A glycine sits at the heart of this site, on a helix of a TetR family transcriptional regulator from Pseudomonas. It has no side chain, nor does the glycine after it, so the backbone there lies open to a binder. A second helix, bearing acidic and hydrophobic residues, supplies most of the remaining site. All structures and outcomes here are computed predictions, and none comes from an assay.

Target sequence: MAFDRTQQLEQALLAVIAAATKMGVSSDALCAEAVGGLMADRNWQWSLSEHKHGAADEIEEALTKYLLAGVAKSPPTYRESPLL

Starting 67-residue minibinder: SRYRRLLRRFDRVLESASGVLSRRDRRRFRRQLDRIAGLSEEQRAAFMAHLLRFVELFVEHMRRAAQ

In silico complex, binder last:
């Protein structure tokens, strides 16, 4: 049985990525800013340095899942006729 | 092939950014290629375009932080 908390946090992160994209923010740019902030930035008061690698990994995994789902939703490759 | 051109750009970005990317960072980004090995070439190219954009933006962020 999967951990409910872990699944909920992943779904929440994916939803935030999807919502940002709908609002016109590139998922690549959003996640790069977040990961860059974790790995280089000590300005975020809630950020804990001992968790930065793990948090960055979670963001990158969520971005990967988001992108793979989008790639898999590509329409069929009917290059000659759309009515097949 | 679009995928191979993007992969070459990806490799060049990783090498040119060795001053701000650790070897662990470079291995981490290259490991993503394992996630797409079973996809069509078109799907791999679409994914690589995104991965390349993410890495370029991350590198830019890390360069700003190093100044």
């Amino acid at each position: 049985m999967a951990f409910d908390r872990t699944q909920q946090l992943e779904q929440a992160l994916l939803a935030v990525i999807a919502a940002a994209t709908k609002m016109g923010v590139s998922s690549d740019a959003l996640c790069a800013e977040a990961v860059g902030g974790l790995m280089a930035d000590r300005n975020w008061q809630w950020s804990l340095s001992e968790h930065k690698h793990g948090a960055a990994d979670e963001i990158e995994e969520a971005l990967t899942k988001y992108l793979l789902a989008g790639v898999a939703k590509s329409p069929p490759t009917y290059r000659e006729s759309p009515l097949l | 092939s679009r995928y191979r051109r993007l992969l070459r750009r990806f490799d060049r970005v990783l090498e040119s950014a060795s001053g701000v990317l650790s070897r662990r960072d470079r291995r981490r980004f290259r490991r993503q290629l394992d996630r797409i090995a079973g996809l069509s070439e078109e799907q791999r190219a679409a994914f690589m375009a995104h991965l390349l954009r993410f890495v370029e933006l991350f590198v830019e962020h890390m360069r700003r932080a190093a100044q």

The binder lays its third helix along the site, while its second helix reaches the target's E60, E61 and T64. Every replacement is in the binder and is made on the working design, the best one so far.

## Design 1: position 53

R53K leaves predicted binding essentially unchanged. On the binder's third helix, lysine rests against the target's D28 just as arginine does. Both are long and positively charged, which probably makes them interchangeable beside this aspartate. The starting sequence remains the working design.

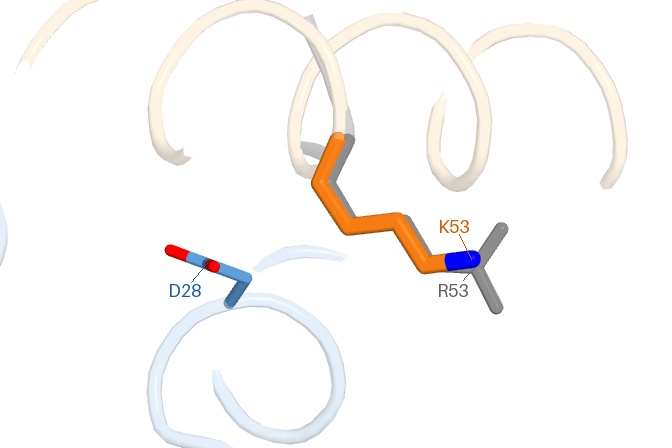
R53K beside the target's D28, with the old side chain gray, the new one orange and target residues blue. Only one of the repeated predictions is pictured each time, with dashes for its possible hydrogen bonds; only those that persist from model to model count as bonds in the text.

## Design 2: position 50

With H50Y, predicted binding is sharply reduced. Histidine touches the target's D28 and L67 and hydrogen-bonds to D28. Tyrosine keeps the packing but loses the bond, perhaps because its hydroxyl reaches too far. New salt bridges from the binder's R28 and R53 do not compensate, and the replacement is dropped.

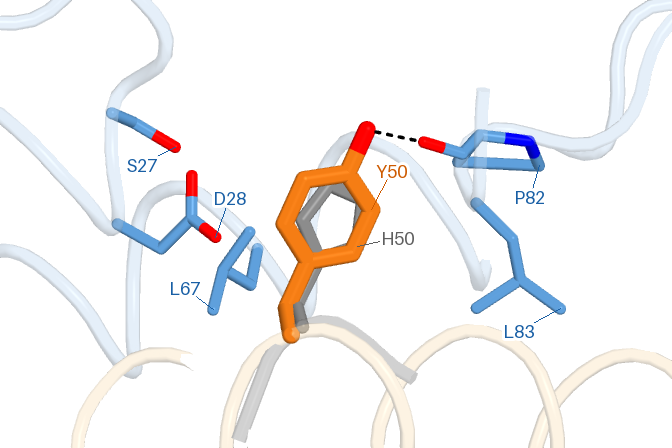
H50Y with the target's D28 and L67.

## Design 3: positions 42 and 61

E42F and H61F together give about the same predicted binding. The binder's H61 hydrogen-bonds to the backbone of the target's G36 and G37. Phenylalanine cannot, but it spreads over both glycines, E33 and R42, so broader packing may offset the lost bonds. The binder's F42 also meets the target's S74. Neither replacement is kept.

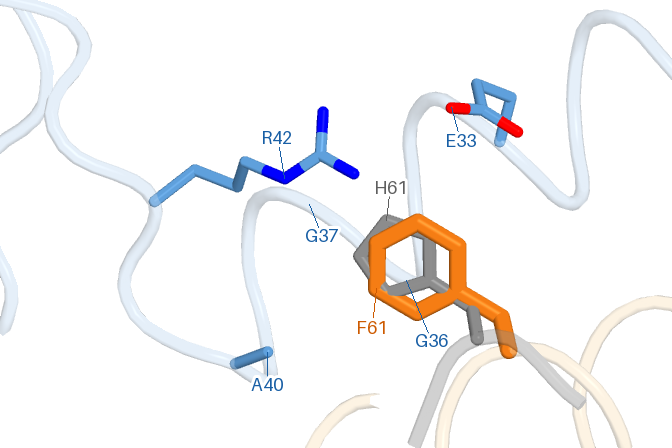
H61F with the target's E33, G36, G37 and R42.

## Design 4: positions 53 and 54

Combining R53Y and F54A greatly reduces predicted binding, and the binder has no reliable placement. Its F54 normally bridges both target helices, touching C31, A32, V35, E60 and L63. Alanine would leave much of that space empty, a likely cause, although tyrosine also removes a positive charge beside the target's D28. Both are discarded.

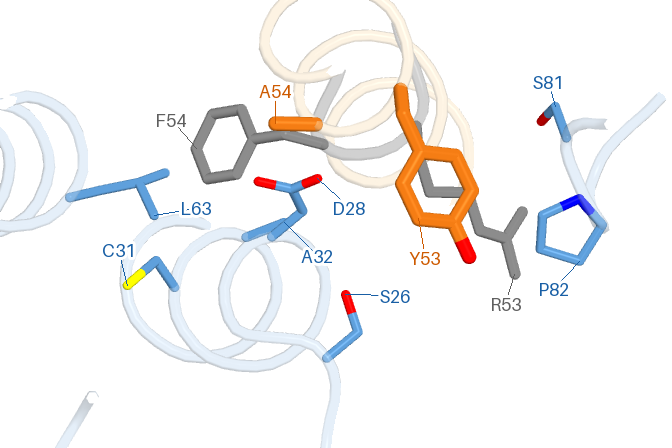
F54A and R53Y near the target's D28, C31, A32 and L63.

## Design 5: positions 42, 46, 57 and 62

E42K, A46L, L57H and M62F leave predicted binding far lower, with no dependable model of the complex. The binder's L57 ordinarily covers the target's A29 and A32, and its M62 lies against M39. Polar histidine and rigid phenylalanine may suit those nonpolar contacts poorly, but the effects cannot be separated. The working design stands.

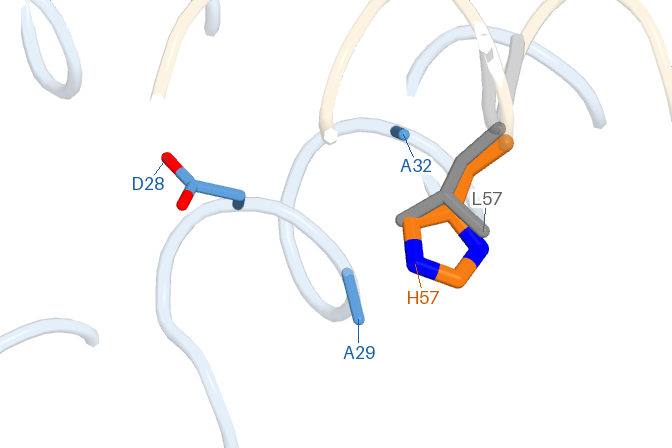
L57H near the target's A29 and A32.

## Design 6: positions 32, 35, 43 and 58

After Q32L, R35L, Q43E and F58S, predicted binding is heavily reduced and the binder's placement is uncertain. The leucines cannot make Q32's hydrogen bond to the target's T64 or R35's salt bridge to its E61. Serine is too small to cover the target's V35, G36 and M39 as F58 does. Any of these losses could contribute, and the set is abandoned.

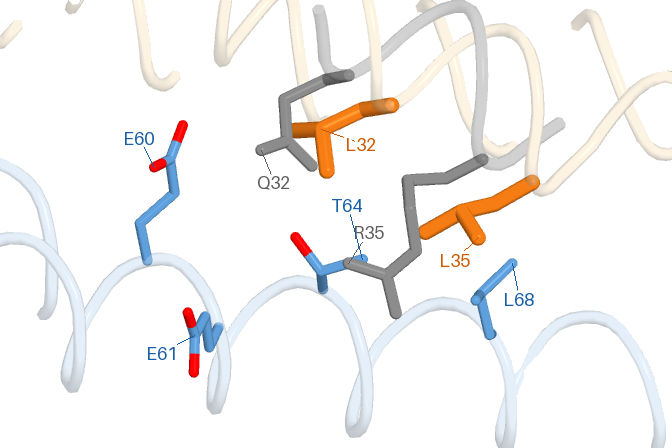
R35L and Q32L near the target's E60, E61 and T64.

## Design 7: positions 28, 32, 57 and 65

R28Y, Q32D, L57H and A65Y bring a large reduction in predicted binding. With no trustworthy structure, the explanation rests on chemistry: tyrosine removes R28's salt bridge to the target's E60, while aspartate adds negative charge near that acidic patch. L57H also recurs, again among other replacements. None is retained.

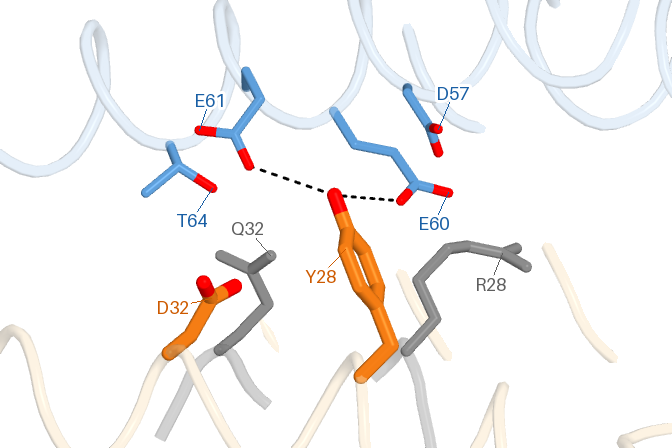
R28Y and Q32D near the target's D57, E60, E61 and T64.

## Design 8: positions 35, 36, 46 and 58

The set R35Y, I36Y, A46M and F58H reduces predicted binding steeply, and no clear binding arrangement emerges. The binder's I36 and A46 only graze the target's L68 and V71, so larger residues might crowd them. Histidine also puts a polar ring against the target's hydrophobic V35 and M39. The cause is unresolved, and nothing is carried forward.

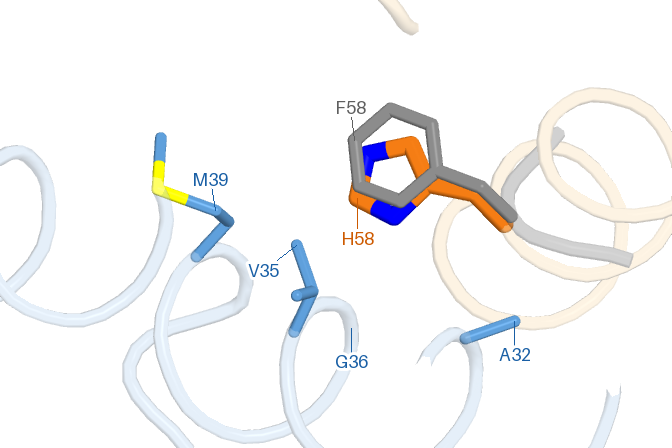
F58H near the target's V35, G36 and M39.

## Design 9: positions 18, 46, 58 and 62

With S18P, A46Q, F58Y and M62A, predicted binding is reduced. The binder's Q46 packs against the target's V71, but neither Y58 nor the shortened A62 holds the target's M39, and H61 loses its backbone hydrogen bonds. Uncovering M39 is a plausible cost, though the proline, in a loop away from the target, could act indirectly. All four are set aside.

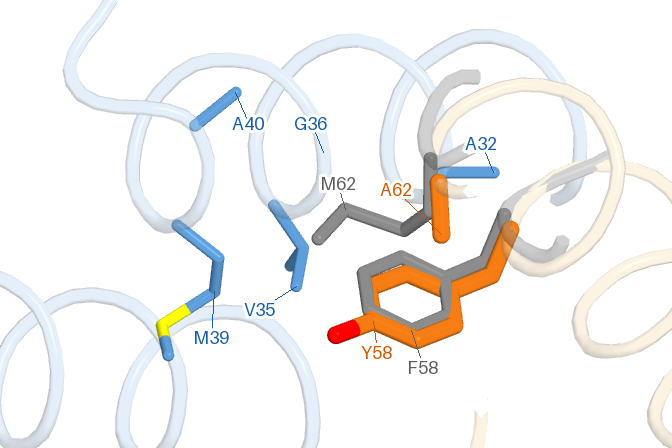
F58Y and M62A with the target's V35, G36 and M39.

## Design 10: position 58

F58W alone greatly reduces predicted binding. Phenylalanine covers the target's V35, G36 and M39, whereas tryptophan keeps only V35, and the binder's nearby H61 loses its bonds to the glycine backbone. The double ring is probably too bulky to let this end of the helix settle. Phenylalanine stays.

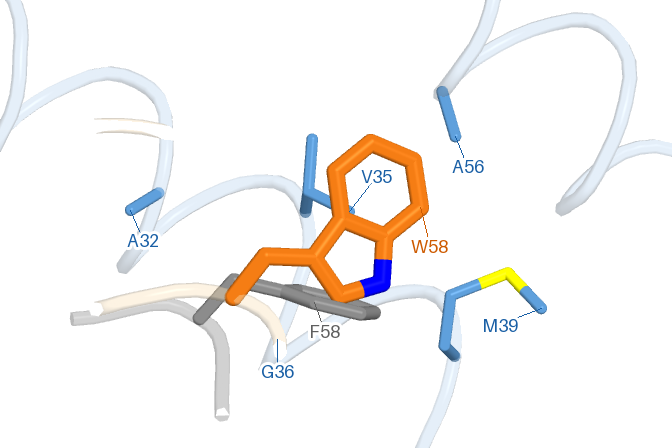
F58W with the target's V35, G36 and M39.

## Design 11: positions 43 and 64

Pairing Q43V with R64H reduces predicted binding. Valine touches the target's V71 as glutamine does, and the binder's position 64 makes no lasting contact either way. The binder's H61 loses its bond to the target's G37, but the contacts offer no clear explanation. The pair is not kept.

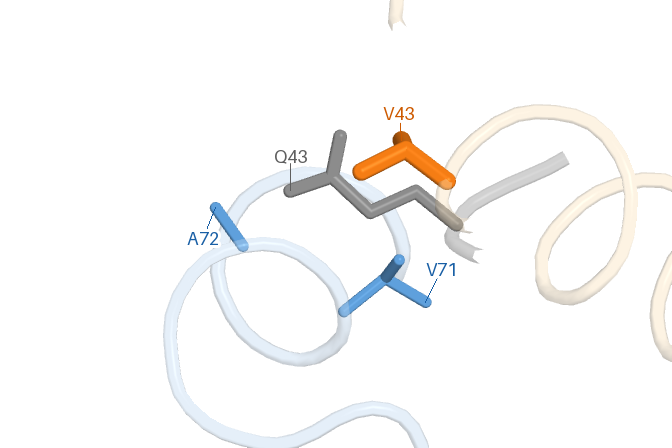
Q43V beside the target's V71 and A72.

## Design 12: positions 36, 43, 53 and 57

I36V, Q43L, R53F and L57I leave predicted binding much reduced, without a convincing docked structure. Phenylalanine removes the positive charge beside the target's D28, and isoleucine branches close to the backbone where leucine lies against the target's A29 and A32. Either could matter, but neither is tested alone. The working design is unaltered.

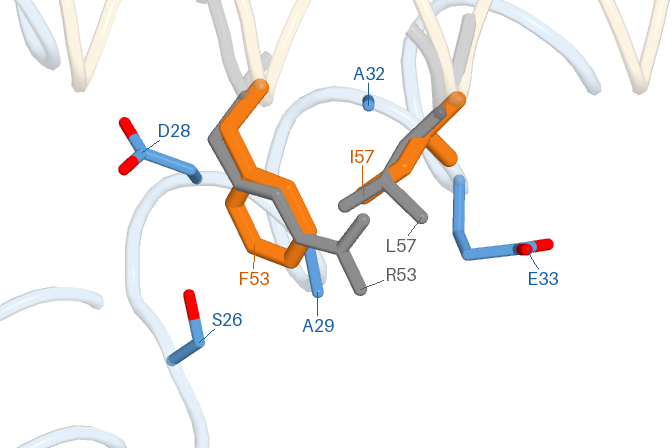
L57I and R53F near the target's D28, A29 and A32.

## Design 13: position 61

H61Y improves predicted binding. Tyrosine gives up histidine's backbone hydrogen bonds, lies across the target's E33, G36 and G37, and hydrogen-bonds to its R42. A broad ring suits the flat surface that glycines leave. Phenylalanine packs similarly in design 3 without a gain, suggesting that the hydroxyl helps, although that design also carries E42F. This becomes the working design.

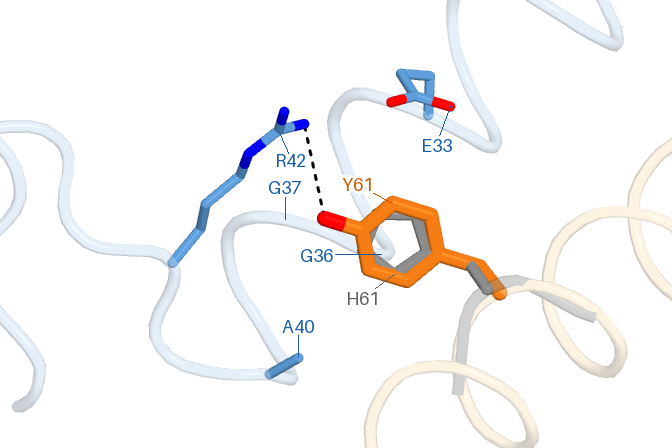
H61Y with the target's E33, G36, G37 and R42.

## Design 14: positions 29, 35, 46 and 58

Adding F29I, R35A, A46Q and F58Y leaves predicted binding roughly unchanged. Alanine gives up the salt bridge to the target's E61, while Q46 gains a hydrogen bond to the target's S74 and the binder's R31 pairs with D57. Gains and losses may cancel. Here Y58 keeps the target's V35, G36 and M39, so tyrosine itself need not cause the loss of M39 seen in design 9. The set is not adopted.

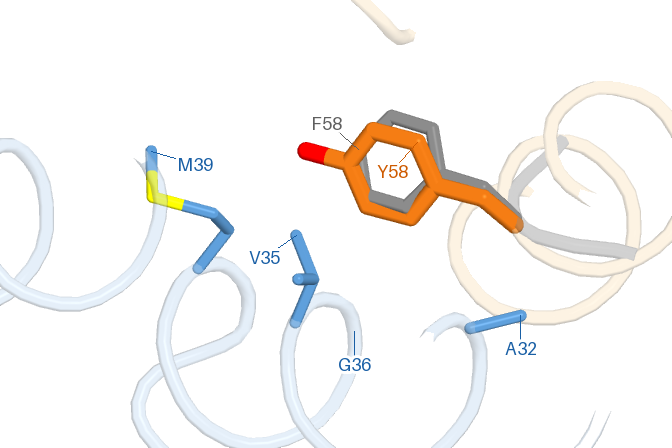
F58Y with the target's V35, G36 and M39.

## Design 15: positions 32, 41, 49 and 61

When Q32R, E41D, A49V and Y61H are combined, predicted binding is reduced. The binder's R32 forms salt bridges with the target's E60 and E61, and positions 41 and 49 stay clear of the interface. Histidine, however, retreats to the target's G36, giving up E33, G37 and R42. That reversal of design 13 is the likeliest cost, and the working design keeps Y61.

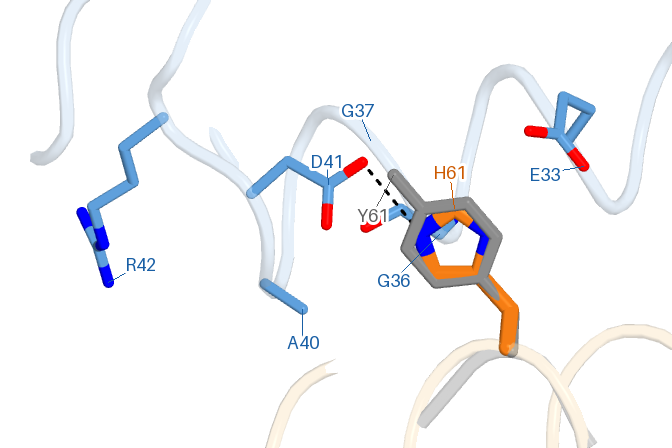
Y61H with the target's E33, G36, G37 and R42.

## Design 16: positions 32, 37, 46 and 58

With Q32R, A37E, A46Q and F58Y, predicted binding is improved. Arginine trades glutamine's hydrogen bond to the target's T64 for a salt bridge to E60. Q46 and Y58 make the same contacts as in design 14, and the binder's E37 sits in a loop away from the target. The added charge pairing is an appealing explanation, though it is not isolated. All four enter the working design.

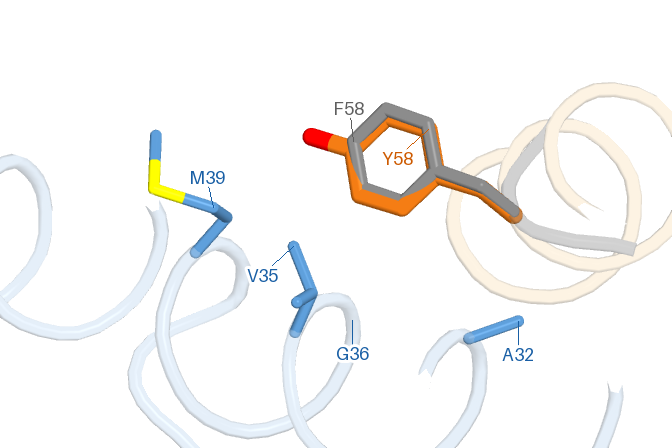
F58Y with the target's A32, V35, G36 and M39.

## Design 17: positions 32 and 58

R32E with Y58R sharply reduces predicted binding. Glutamate hydrogen-bonds to the target's T64 but loses the E60 salt bridge and brings a like charge close to E61. Arginine at 58 reaches the target's E60 and still touches V35, yet abandons G36 and M39. Repulsion and lost packing probably both contribute, and the pair is rejected.

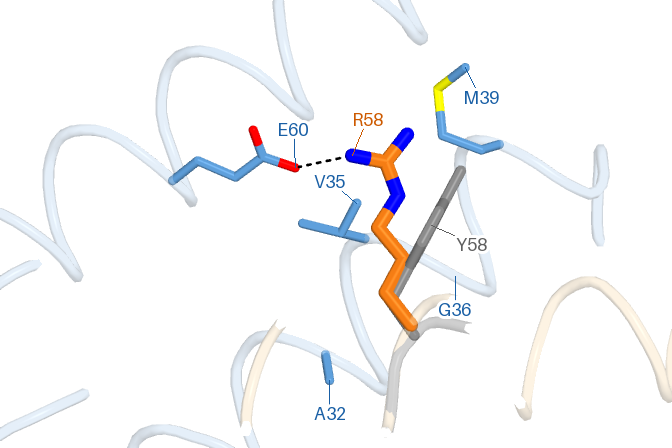
Y58R with the target's V35, G36, M39 and E60.

## Design 18: position 47

F47I reduces predicted binding. On the binder's third helix, phenylalanine spans the target's T64, L67 and L68. Isoleucine keeps the leucines but exchanges T64 for V71. Both residues are hydrophobic, so the ring's size and shape appear to matter. The working design retains F47.

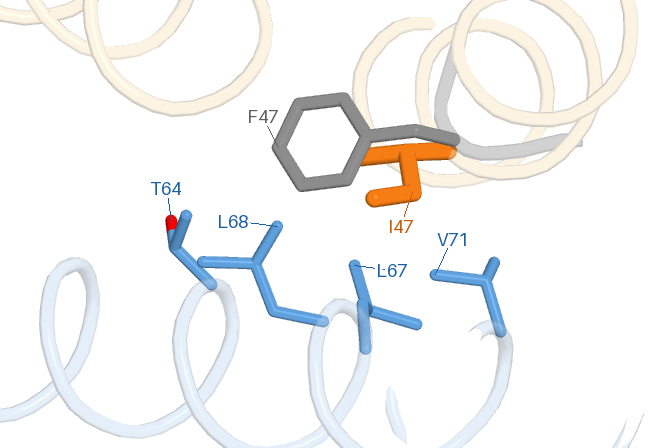
F47I with the target's T64, L67, L68 and V71.

## Design 19: positions 29 and 35

Together, F29I and R35A improve predicted binding. Position 29 only brushes the target's E60 before and after, and alanine loses the E61 salt bridge and most contact with T64 and L68. Elsewhere, the binder's R28 and R32 both engage the target's D57, and Y58 reaches its A32. Smaller side chains may let the second helix settle differently. The same pair brings no net gain within design 14, which lacks R32 and E37, so the benefit seems to depend on context. Both are kept.

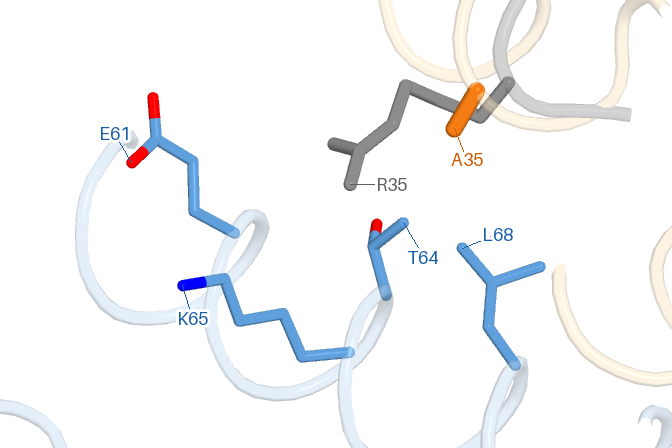
R35A with the target's E61, T64 and L68.

## What the target wants

Design 19 is the best overall, with a confidently modelled interface and predicted binding greatly improved over the start. It carries F29I, Q32R, R35A, A37E, A46Q, F58Y and H61Y.

Final sequence: SRYRRLLRRFDRVLESASGVLSRRDRRRIRRRLDAIEGLSEEQRAQFMAHLLRFVELYVEYMRRAAQ

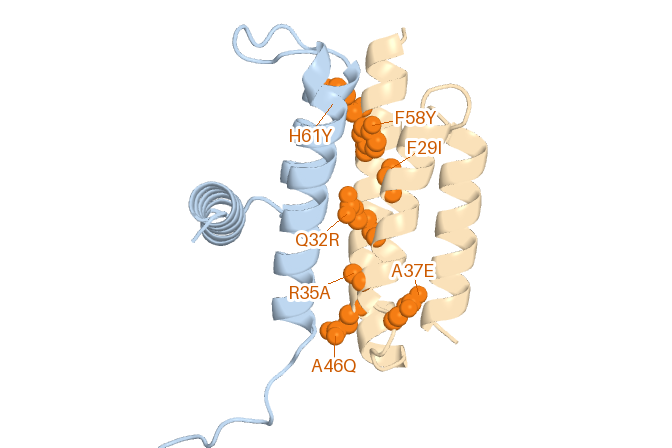
The whole final complex, with the target pale blue, the binder pale orange and side chains that differ from the start as orange spheres.

The predictions favor a row of aromatic rings on the binder's third helix: F47 against the target's T64, L67 and L68, F54 between the two target helices, phenylalanine or tyrosine at 58 over V35, G36 and M39, and Y61 across the glycines. Y61's hydrogen bond to the target's R42 is not evident in the final model, though its packing persists. The binder's L57 and M62 add nonpolar contact with the target's A29 and M39.

Around this core, the predictions favor partners for the target's acids. Its D28 takes a hydrogen bond from the binder's H50, with arginine or lysine alongside at 53. Its D57 and E60 are met by the binder's R28 and R32, while a salt bridge from position 35 is dispensable.

The clearest replacements to avoid, each predicted to reduce binding alone, are tyrosine at 50, tryptophan at 58 and isoleucine at 47. Combined replacements also argue, less directly, against an acid at 32, small or charged residues at 58, shrinking F54 or M62, and removing the positive charge at 28 or 53.